# Shaping a nanobody to fit a MarR family regulator

The target, a MarR family transcriptional regulator from Pseudonocardiaceae, perhaps one domain of it: MTASTLSHRDVEFLKAVADGRVELTASSEPHVYVDGLSCCDQFGARLLIHAGLVRRVPGNGSRIPAKLTDAGRDAIR

The starting nanobody: QVQLVESGGGLVQPGGSLRLSCAASGITLSDKDPGWYRQAPGKQRELVARSLVGGLTAYADSVKGRFTISRDNDKSTVYLQMNSLKPEDTAVYYCNIGSLTGGGEVEFESWGQGTQVTVSS

Predicted structure:
Amino acid sequence: MTASTLSHRDVEFLKAVADGRVELTASSEPHVYVDGLSCCDQFGARLLIHAGLVRRVPGNGSRIPAKLTDAGRDAIR
Amino acid sequence: QVQLVESGGGLVQPGGSLRLSCAASGITLSDKDPGWYRQAPGKQRELVARSLVGGLTAYADSVKGRFTISRDNDKSTVYLQMNSLKPEDTAVYYCNIGSLTGGGEVEFESWGQGTQVTVSS
């Protein structure tokens, strides 16, 4: 996956993940929070998660910090 | 020196609408994630909406579906369209722009005076 296949919105979301600003619920269809706020585009964010660009950090709690996978980091290089 | 001037507040009945504006000087918005905050009497200031570079927006659950944040980078202006207003939306509203730390906290240079929104029957 390359940066040329992602929208500007997608790239900025992934950068927010890299900056530690994104949390996910534990569900297989997680709810997405940015800066403690409910993200407007849940569908677009979930697509990036299901594409393997974003993962949850294992831990306790209802909202779990997200991090980029290696593919996610490569996608915003 | 960054200055933020909020405007557009007023008195409105429940179910009404207001559009807030935030004129930002001394800062370039195109690479920033401006947010709207509000502070009711006796309460801490809370983040209610944020506009990210790239067009992504996010909202507090209490306002999602009713409030819309937007921006005009060329005019260095941020807007908050507030619809279906409720008495619990009564607060002084502030905009701010800054780098975020993890967990959604924002480091601010200064706050403007804000604009009062009062929703009463």

The target site spans helical residues such as Arg9, Glu12 and Phe13, strand residues such as Val34, Leu37 and Ser38, and loop residues Arg21, Asp35 and Cys40. Numbering is sequential along each chain, with no antibody scheme.

All structures and effects here are a model's predictions, plausible but unmeasured. Each trial mutates the nanobody and is compared with the baseline, the best design so far.

## CDR3 and CDR2 at the interface

Trial 1. Gly98 in CDR3 has no lasting contact with the target. What does p.Gly98Arg do?

Prediction: It ranks far lower, and the complex can no longer be modelled reliably. Lost contacts cannot explain this; arginine may crowd the loop or be repelled by target Arg21.

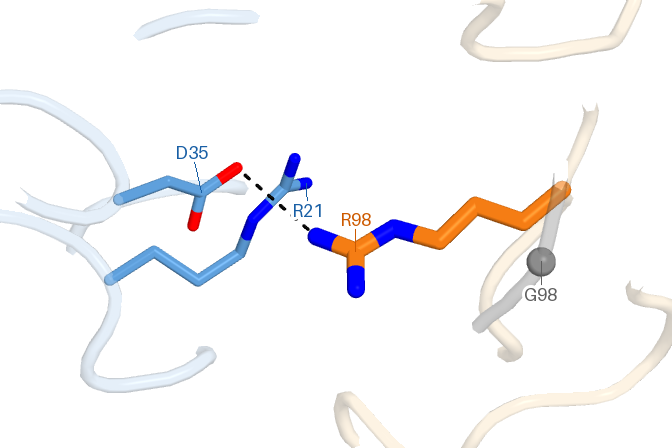
Position 98 in p.Gly98Arg, with the old residue gray, the new one orange, and target Arg21 and Asp35 blue. In every panel, a dashed line is a polar contact in that particular model; a bond that most other predictions lack is treated as absent in the text.

Trial 2. Gly54 in CDR2 grazes target His8, Arg9 and Glu12. How does p.Gly54Asp fare?

Prediction: A large loss is predicted, with no dependable binding arrangement. There may be little room for a side chain here, particularly an acidic one beside Glu12.

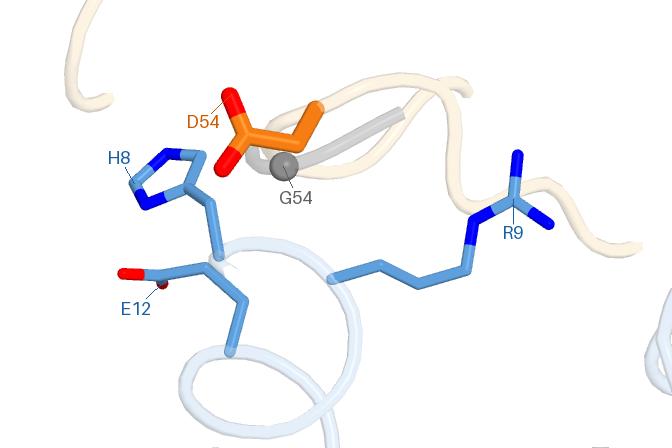
The p.Gly54Asp mutation beside target His8, Arg9 and Glu12.

Trial 3. Ala58 in CDR2 rests against target Leu37. What follows from p.Ala58Ser?

Prediction: Affinity is expected to fall sharply, and the nanobody's placement becomes uncertain. A hydroxyl probably suits this nonpolar contact poorly, since it must shed water to approach leucine.

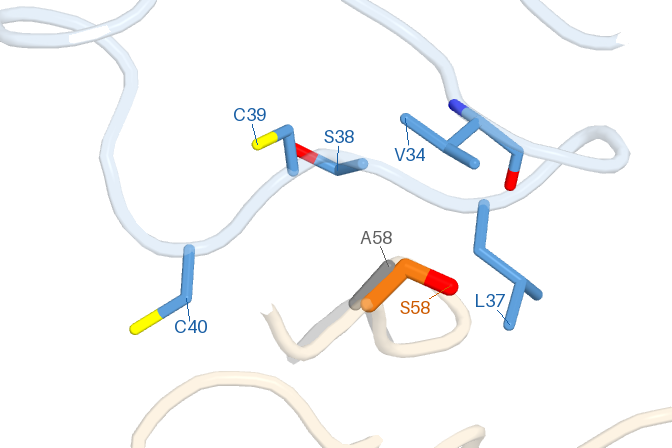
The p.Ala58Ser mutation with target Val34 and Leu37 through Cys40.

Trial 4. Gly104 in CDR3 lightly brushes target Asp35. What is the effect of p.Gly104Gln?

Prediction: This is a predicted gain, and Gln104 joins the baseline. Glutamine also only brushes Asp35, so contacts do not explain the improvement. Replacing a flexible glycine might steady the loop.

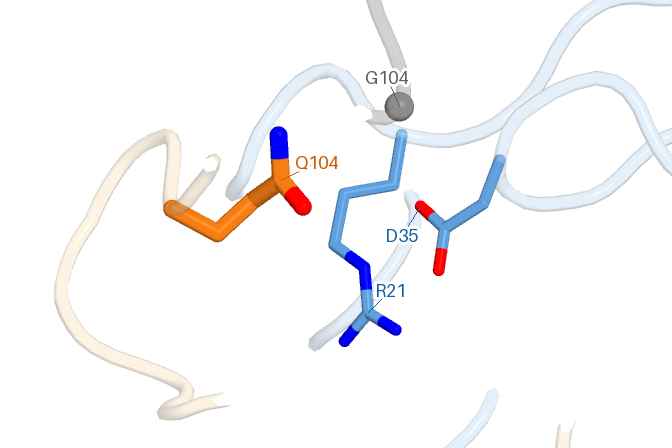
The p.Gly104Gln mutation near target Arg21 and Asp35.

Trial 5. With Gln104 in place, Gly98 still lacks a stable target contact. How does p.Gly98Arg fare in this background?

Prediction: Again it ranks far lower, without a trustworthy complex. The suspected problem of bulk or charge seems to persist with either residue at 104.

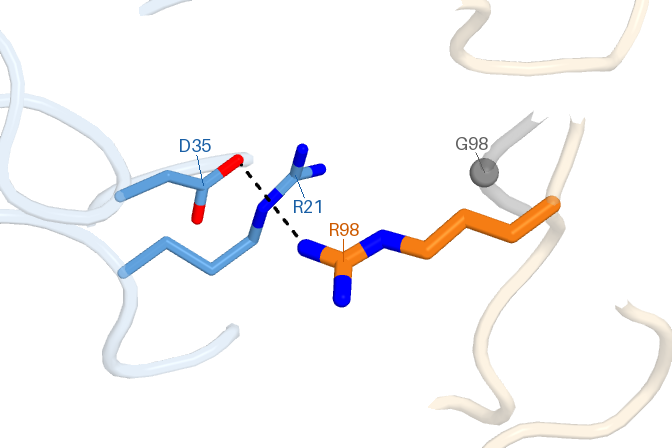
The p.Gly98Arg mutation near target Arg21 and Asp35.

## CDR2 from the charged patch to the helix

Trial 6. Nanobody Arg50 lies against target Asp35 and forms a salt bridge with it, while close to the like-charged target Arg21. What does p.Arg50Pro do?

Prediction: It is predicted to be very harmful, leaving the docking unresolved. Proline cannot form the salt bridge and may also distort the backbone.

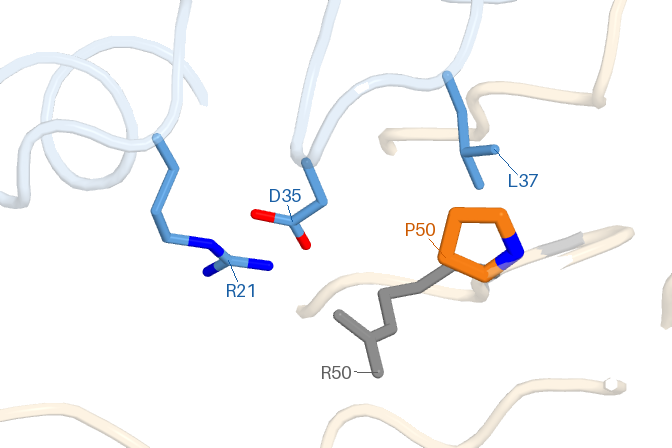
The p.Arg50Pro mutation with target Arg21, Asp35 and Leu37.

Trial 7. What if p.Arg50His replaces the same partner of Asp35 with an imidazole ring?

Prediction: The variant ranks much lower, with no reliable placement. Histidine is shorter and mostly uncharged at neutral pH, so it probably cannot sustain the ion pair.

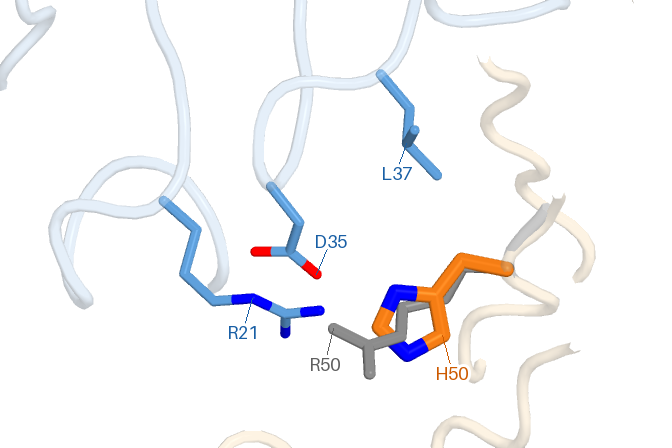
The p.Arg50His mutation with target Arg21, Asp35 and Leu37.

Trial 8. Leu56 in CDR2 nestles against target Arg9, Phe13 and Cys39. What comes of p.Leu56Gly?

Prediction: The predicted loss is large, and no convincing complex emerges. Removing the side chain likely leaves the hydrophobic surface around Phe13 uncovered.

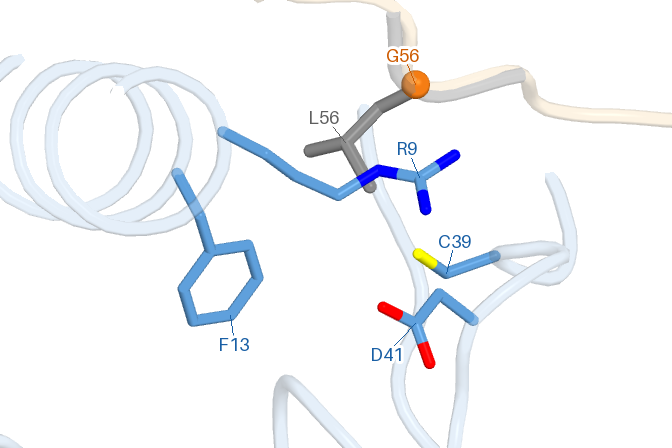
The p.Leu56Gly mutation with target Arg9, Phe13, Cys39 and Asp41.

Trial 9. Gly54 skims target His8, Arg9 and Glu12. How does the uncharged substitution p.Gly54Val compare?

Prediction: It ranks lower, though less drastically than aspartate. Valine makes no persistent target contact. Both results suggest that glycine's small size or backbone freedom matters, with negative charge perhaps an added penalty.

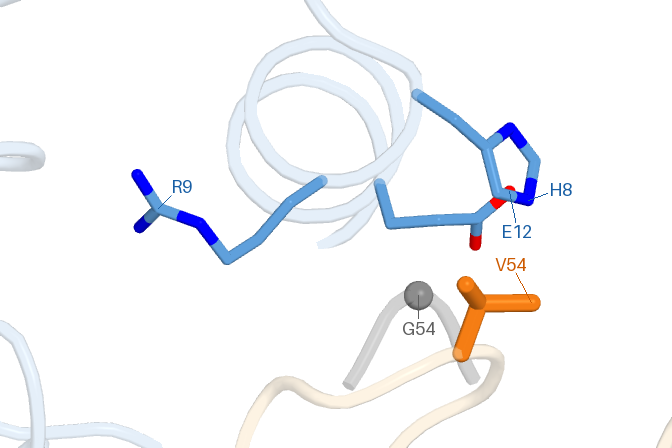
The p.Gly54Val mutation beside target His8, Arg9 and Glu12.

Trial 10. Val53 in CDR2 leans on target Glu12. What changes with p.Val53His?

Prediction: It is predicted to be harmless, but no better, so Val53 stays. Histidine keeps the packing and adds a hydrogen bond to Glu12. That bond may only repay the cost of displacing water from two polar groups.

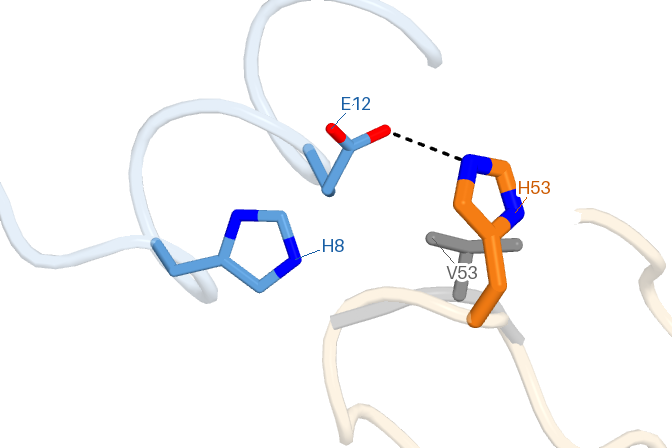
The p.Val53His mutation with target His8 and Glu12.

Trial 11. The backbone of nanobody Gly55 hydrogen-bonds to target Arg9. What does p.Gly55Asn do?

Prediction: It is expected to reduce affinity. The hydrogen bond disappears, and asparagine only grazes Arg9. Glycine may permit the backbone geometry that the bond requires.

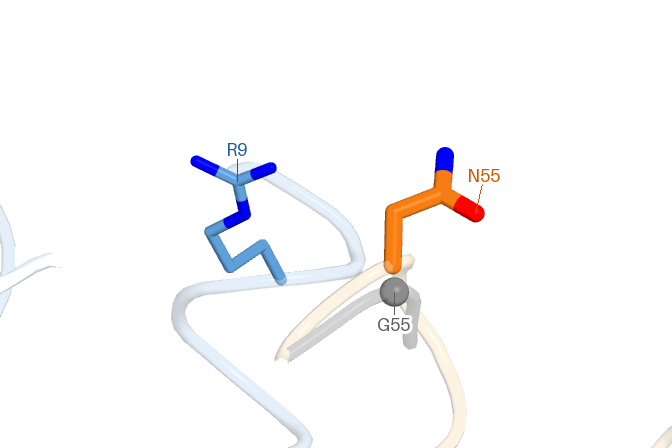
The p.Gly55Asn mutation beside target Arg9.

## Around target Arg21, Asp35 and the strand

Trial 12. Leu100 in CDR3 sits against target Arg21. How does its isomer fare in p.Leu100Ile?

Prediction: The ranking is essentially unchanged, and Leu100 is retained. Isoleucine lies against Asp35 instead, apparently trading one contact for another of similar worth.

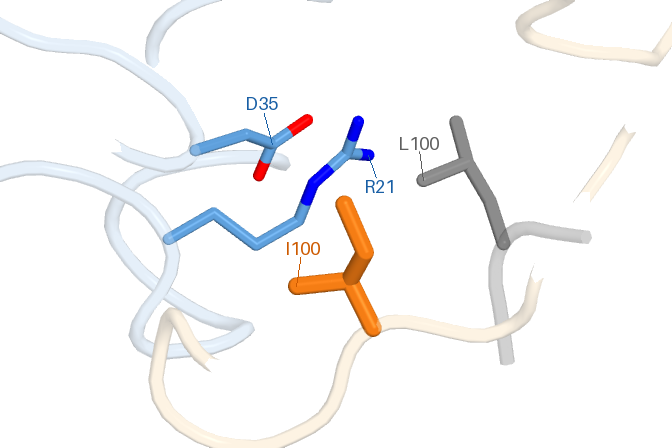
The p.Leu100Ile mutation with target Arg21 and Asp35.

Trial 13. Leu52 in CDR2 makes a nonpolar contact with target Val34. What follows from p.Leu52Gly?

Prediction: This is a large predicted loss, and the model cannot settle on a binding mode. Glycine offers no side chain to cover Val34 and may loosen CDR2.

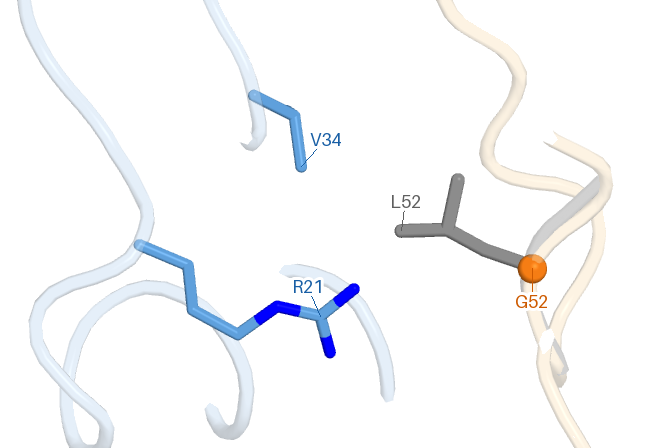
The p.Leu52Gly mutation with target Arg21 and Val34.

Trial 14. Nanobody Thr57 and target Cys40 share a hydrogen bond between their backbones. What is the effect of p.Thr57Arg?

Prediction: It ranks about level, so the baseline keeps Thr57. Arginine preserves the bond, which probably depends little on the side chain.

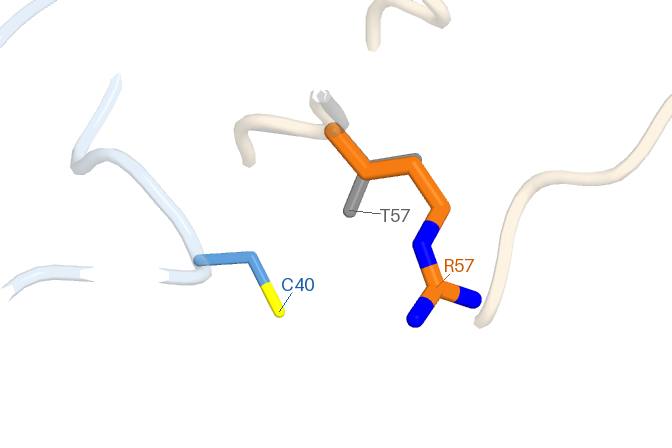
The p.Thr57Arg mutation beside target Cys40.

Trial 15. In the baseline, Gly103 of CDR3 forms a main-chain hydrogen bond with the backbone of target Asp19. How does p.Gly103Leu fare?

Prediction: The mutation is predicted to be harmful. Leucine has no sustained target contact, and the bond is gone. Its bulk or narrower backbone preferences may reshape the loop tip.

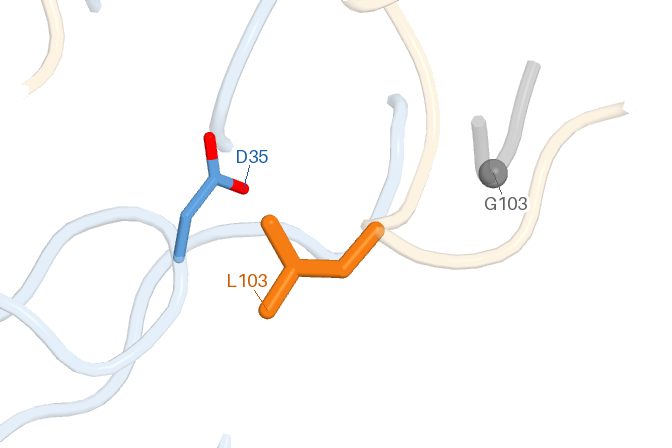
The p.Gly103Leu mutation near target Asp35.

Trial 16. Nanobody Arg50 pairs with target Asp35, close to Arg21. What happens with p.Arg50Lys, which keeps the positive charge?

Prediction: It ranks far lower, with the nanobody's position in doubt. Charge alone seems insufficient. Together with proline and histidine, lysine points to a need for arginine's reach and its flat guanidinium group, which can donate several hydrogen bonds.

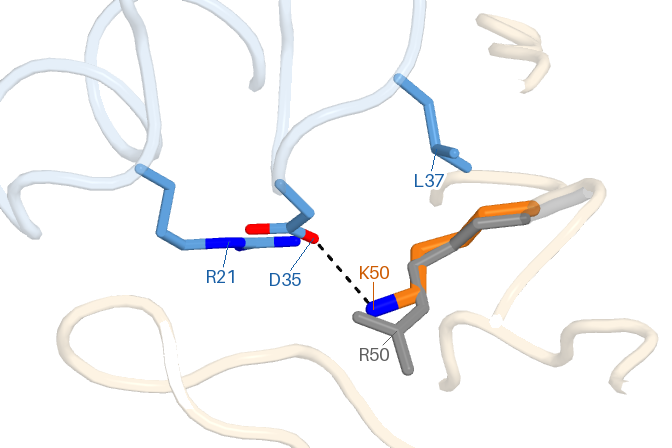
The p.Arg50Lys mutation with target Arg21, Asp35 and Leu37.

## CDR2 against the helix

Trial 17. Gly54 remains in slight contact with target His8, Arg9 and Glu12. What does p.Gly54Asp do now that Gln104 is present?

Prediction: The predicted loss is again large, and no credible docking results. The CDR3 change evidently does not relieve the likely crowding and repulsion near Glu12.

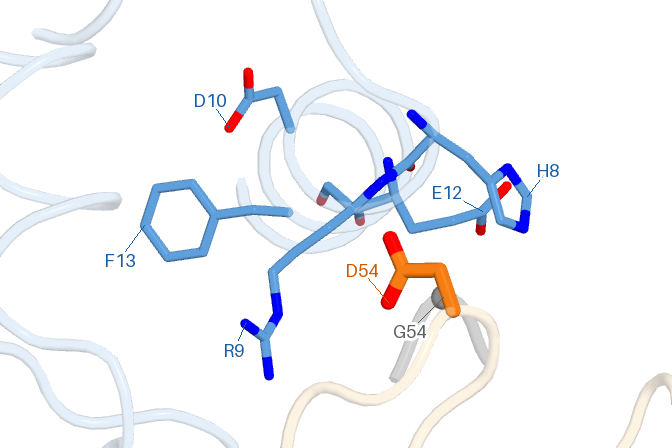
The p.Gly54Asp mutation with target His8, Arg9, Asp10, Glu12 and Phe13.

Trial 18. Nanobody Leu56 lies against target Arg9, Phe13 and Cys39. What comes of p.Leu56Ile?

Prediction: It is expected to enhance affinity greatly and becomes the baseline. Isoleucine keeps the Phe13 contact and meets Glu12 in place of Arg9 and Cys39. Given the glycine result, this position seems to need hydrophobic bulk, and branching nearer the backbone may fit the helix better or stiffen CDR2.

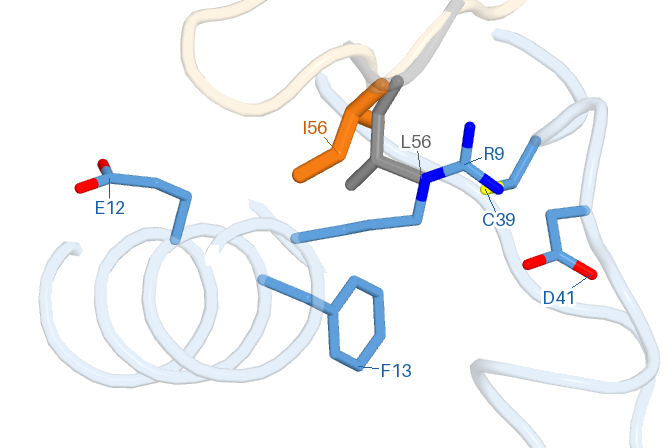
The p.Leu56Ile mutation with target Arg9, Glu12, Phe13, Cys39 and Asp41.

## What this target wants from a binder

The best design overall carries p.Leu56Ile + p.Gly104Gln and ranks far higher than the start, although its modelled interface is only moderately confident.

Its sequence is: QVQLVESGGGLVQPGGSLRLSCAASGITLSDKDPGWYRQAPGKQRELVARSLVGGITAYADSVKGRFTISRDNDKSTVYLQMNSLKPEDTAVYYCNIGSLTGGQEVEFESWGQGTQVTVSS

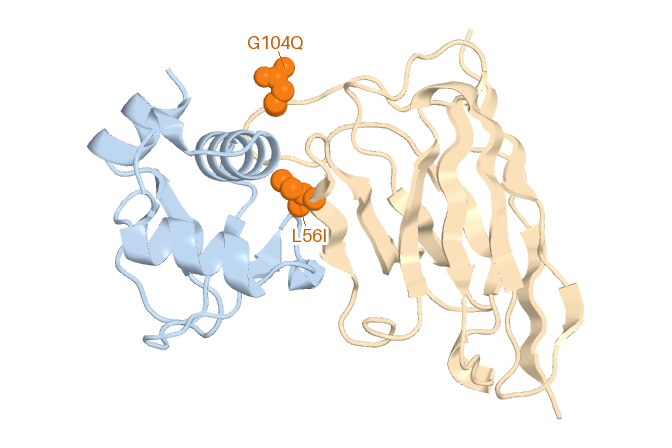
The final complex, with the target pale blue, the nanobody pale orange and the changed side chains as orange spheres.

The predictions favor an interface carried mainly by CDR2: Arg50 paired with target Asp35, hydrophobic Leu52 on Val34, Ile56 on Glu12 and Phe13, and small, nonpolar Ala58 on Leu37. They also favor glycine at nanobody positions 54, 55, 98 and 103, and glutamine over glycine at 104. Positions 53, 57 and 100 each tolerate the one alternative tried, without predicted benefit.

Other modelled contacts are never varied, so their importance is untested. Nanobody Asp33 forms a salt bridge with target Arg21, Leu47 touches Leu37, Tyr59 pairs backbones with Ser38, and Lys64 hydrogen-bonds to Ser38 and the Cys39 backbone.

The predictions argue against replacing Arg50, even with lysine, stripping the side chains from 52 or 56, adding a hydroxyl at 58, or placing an acid at 54 or arginine at 98.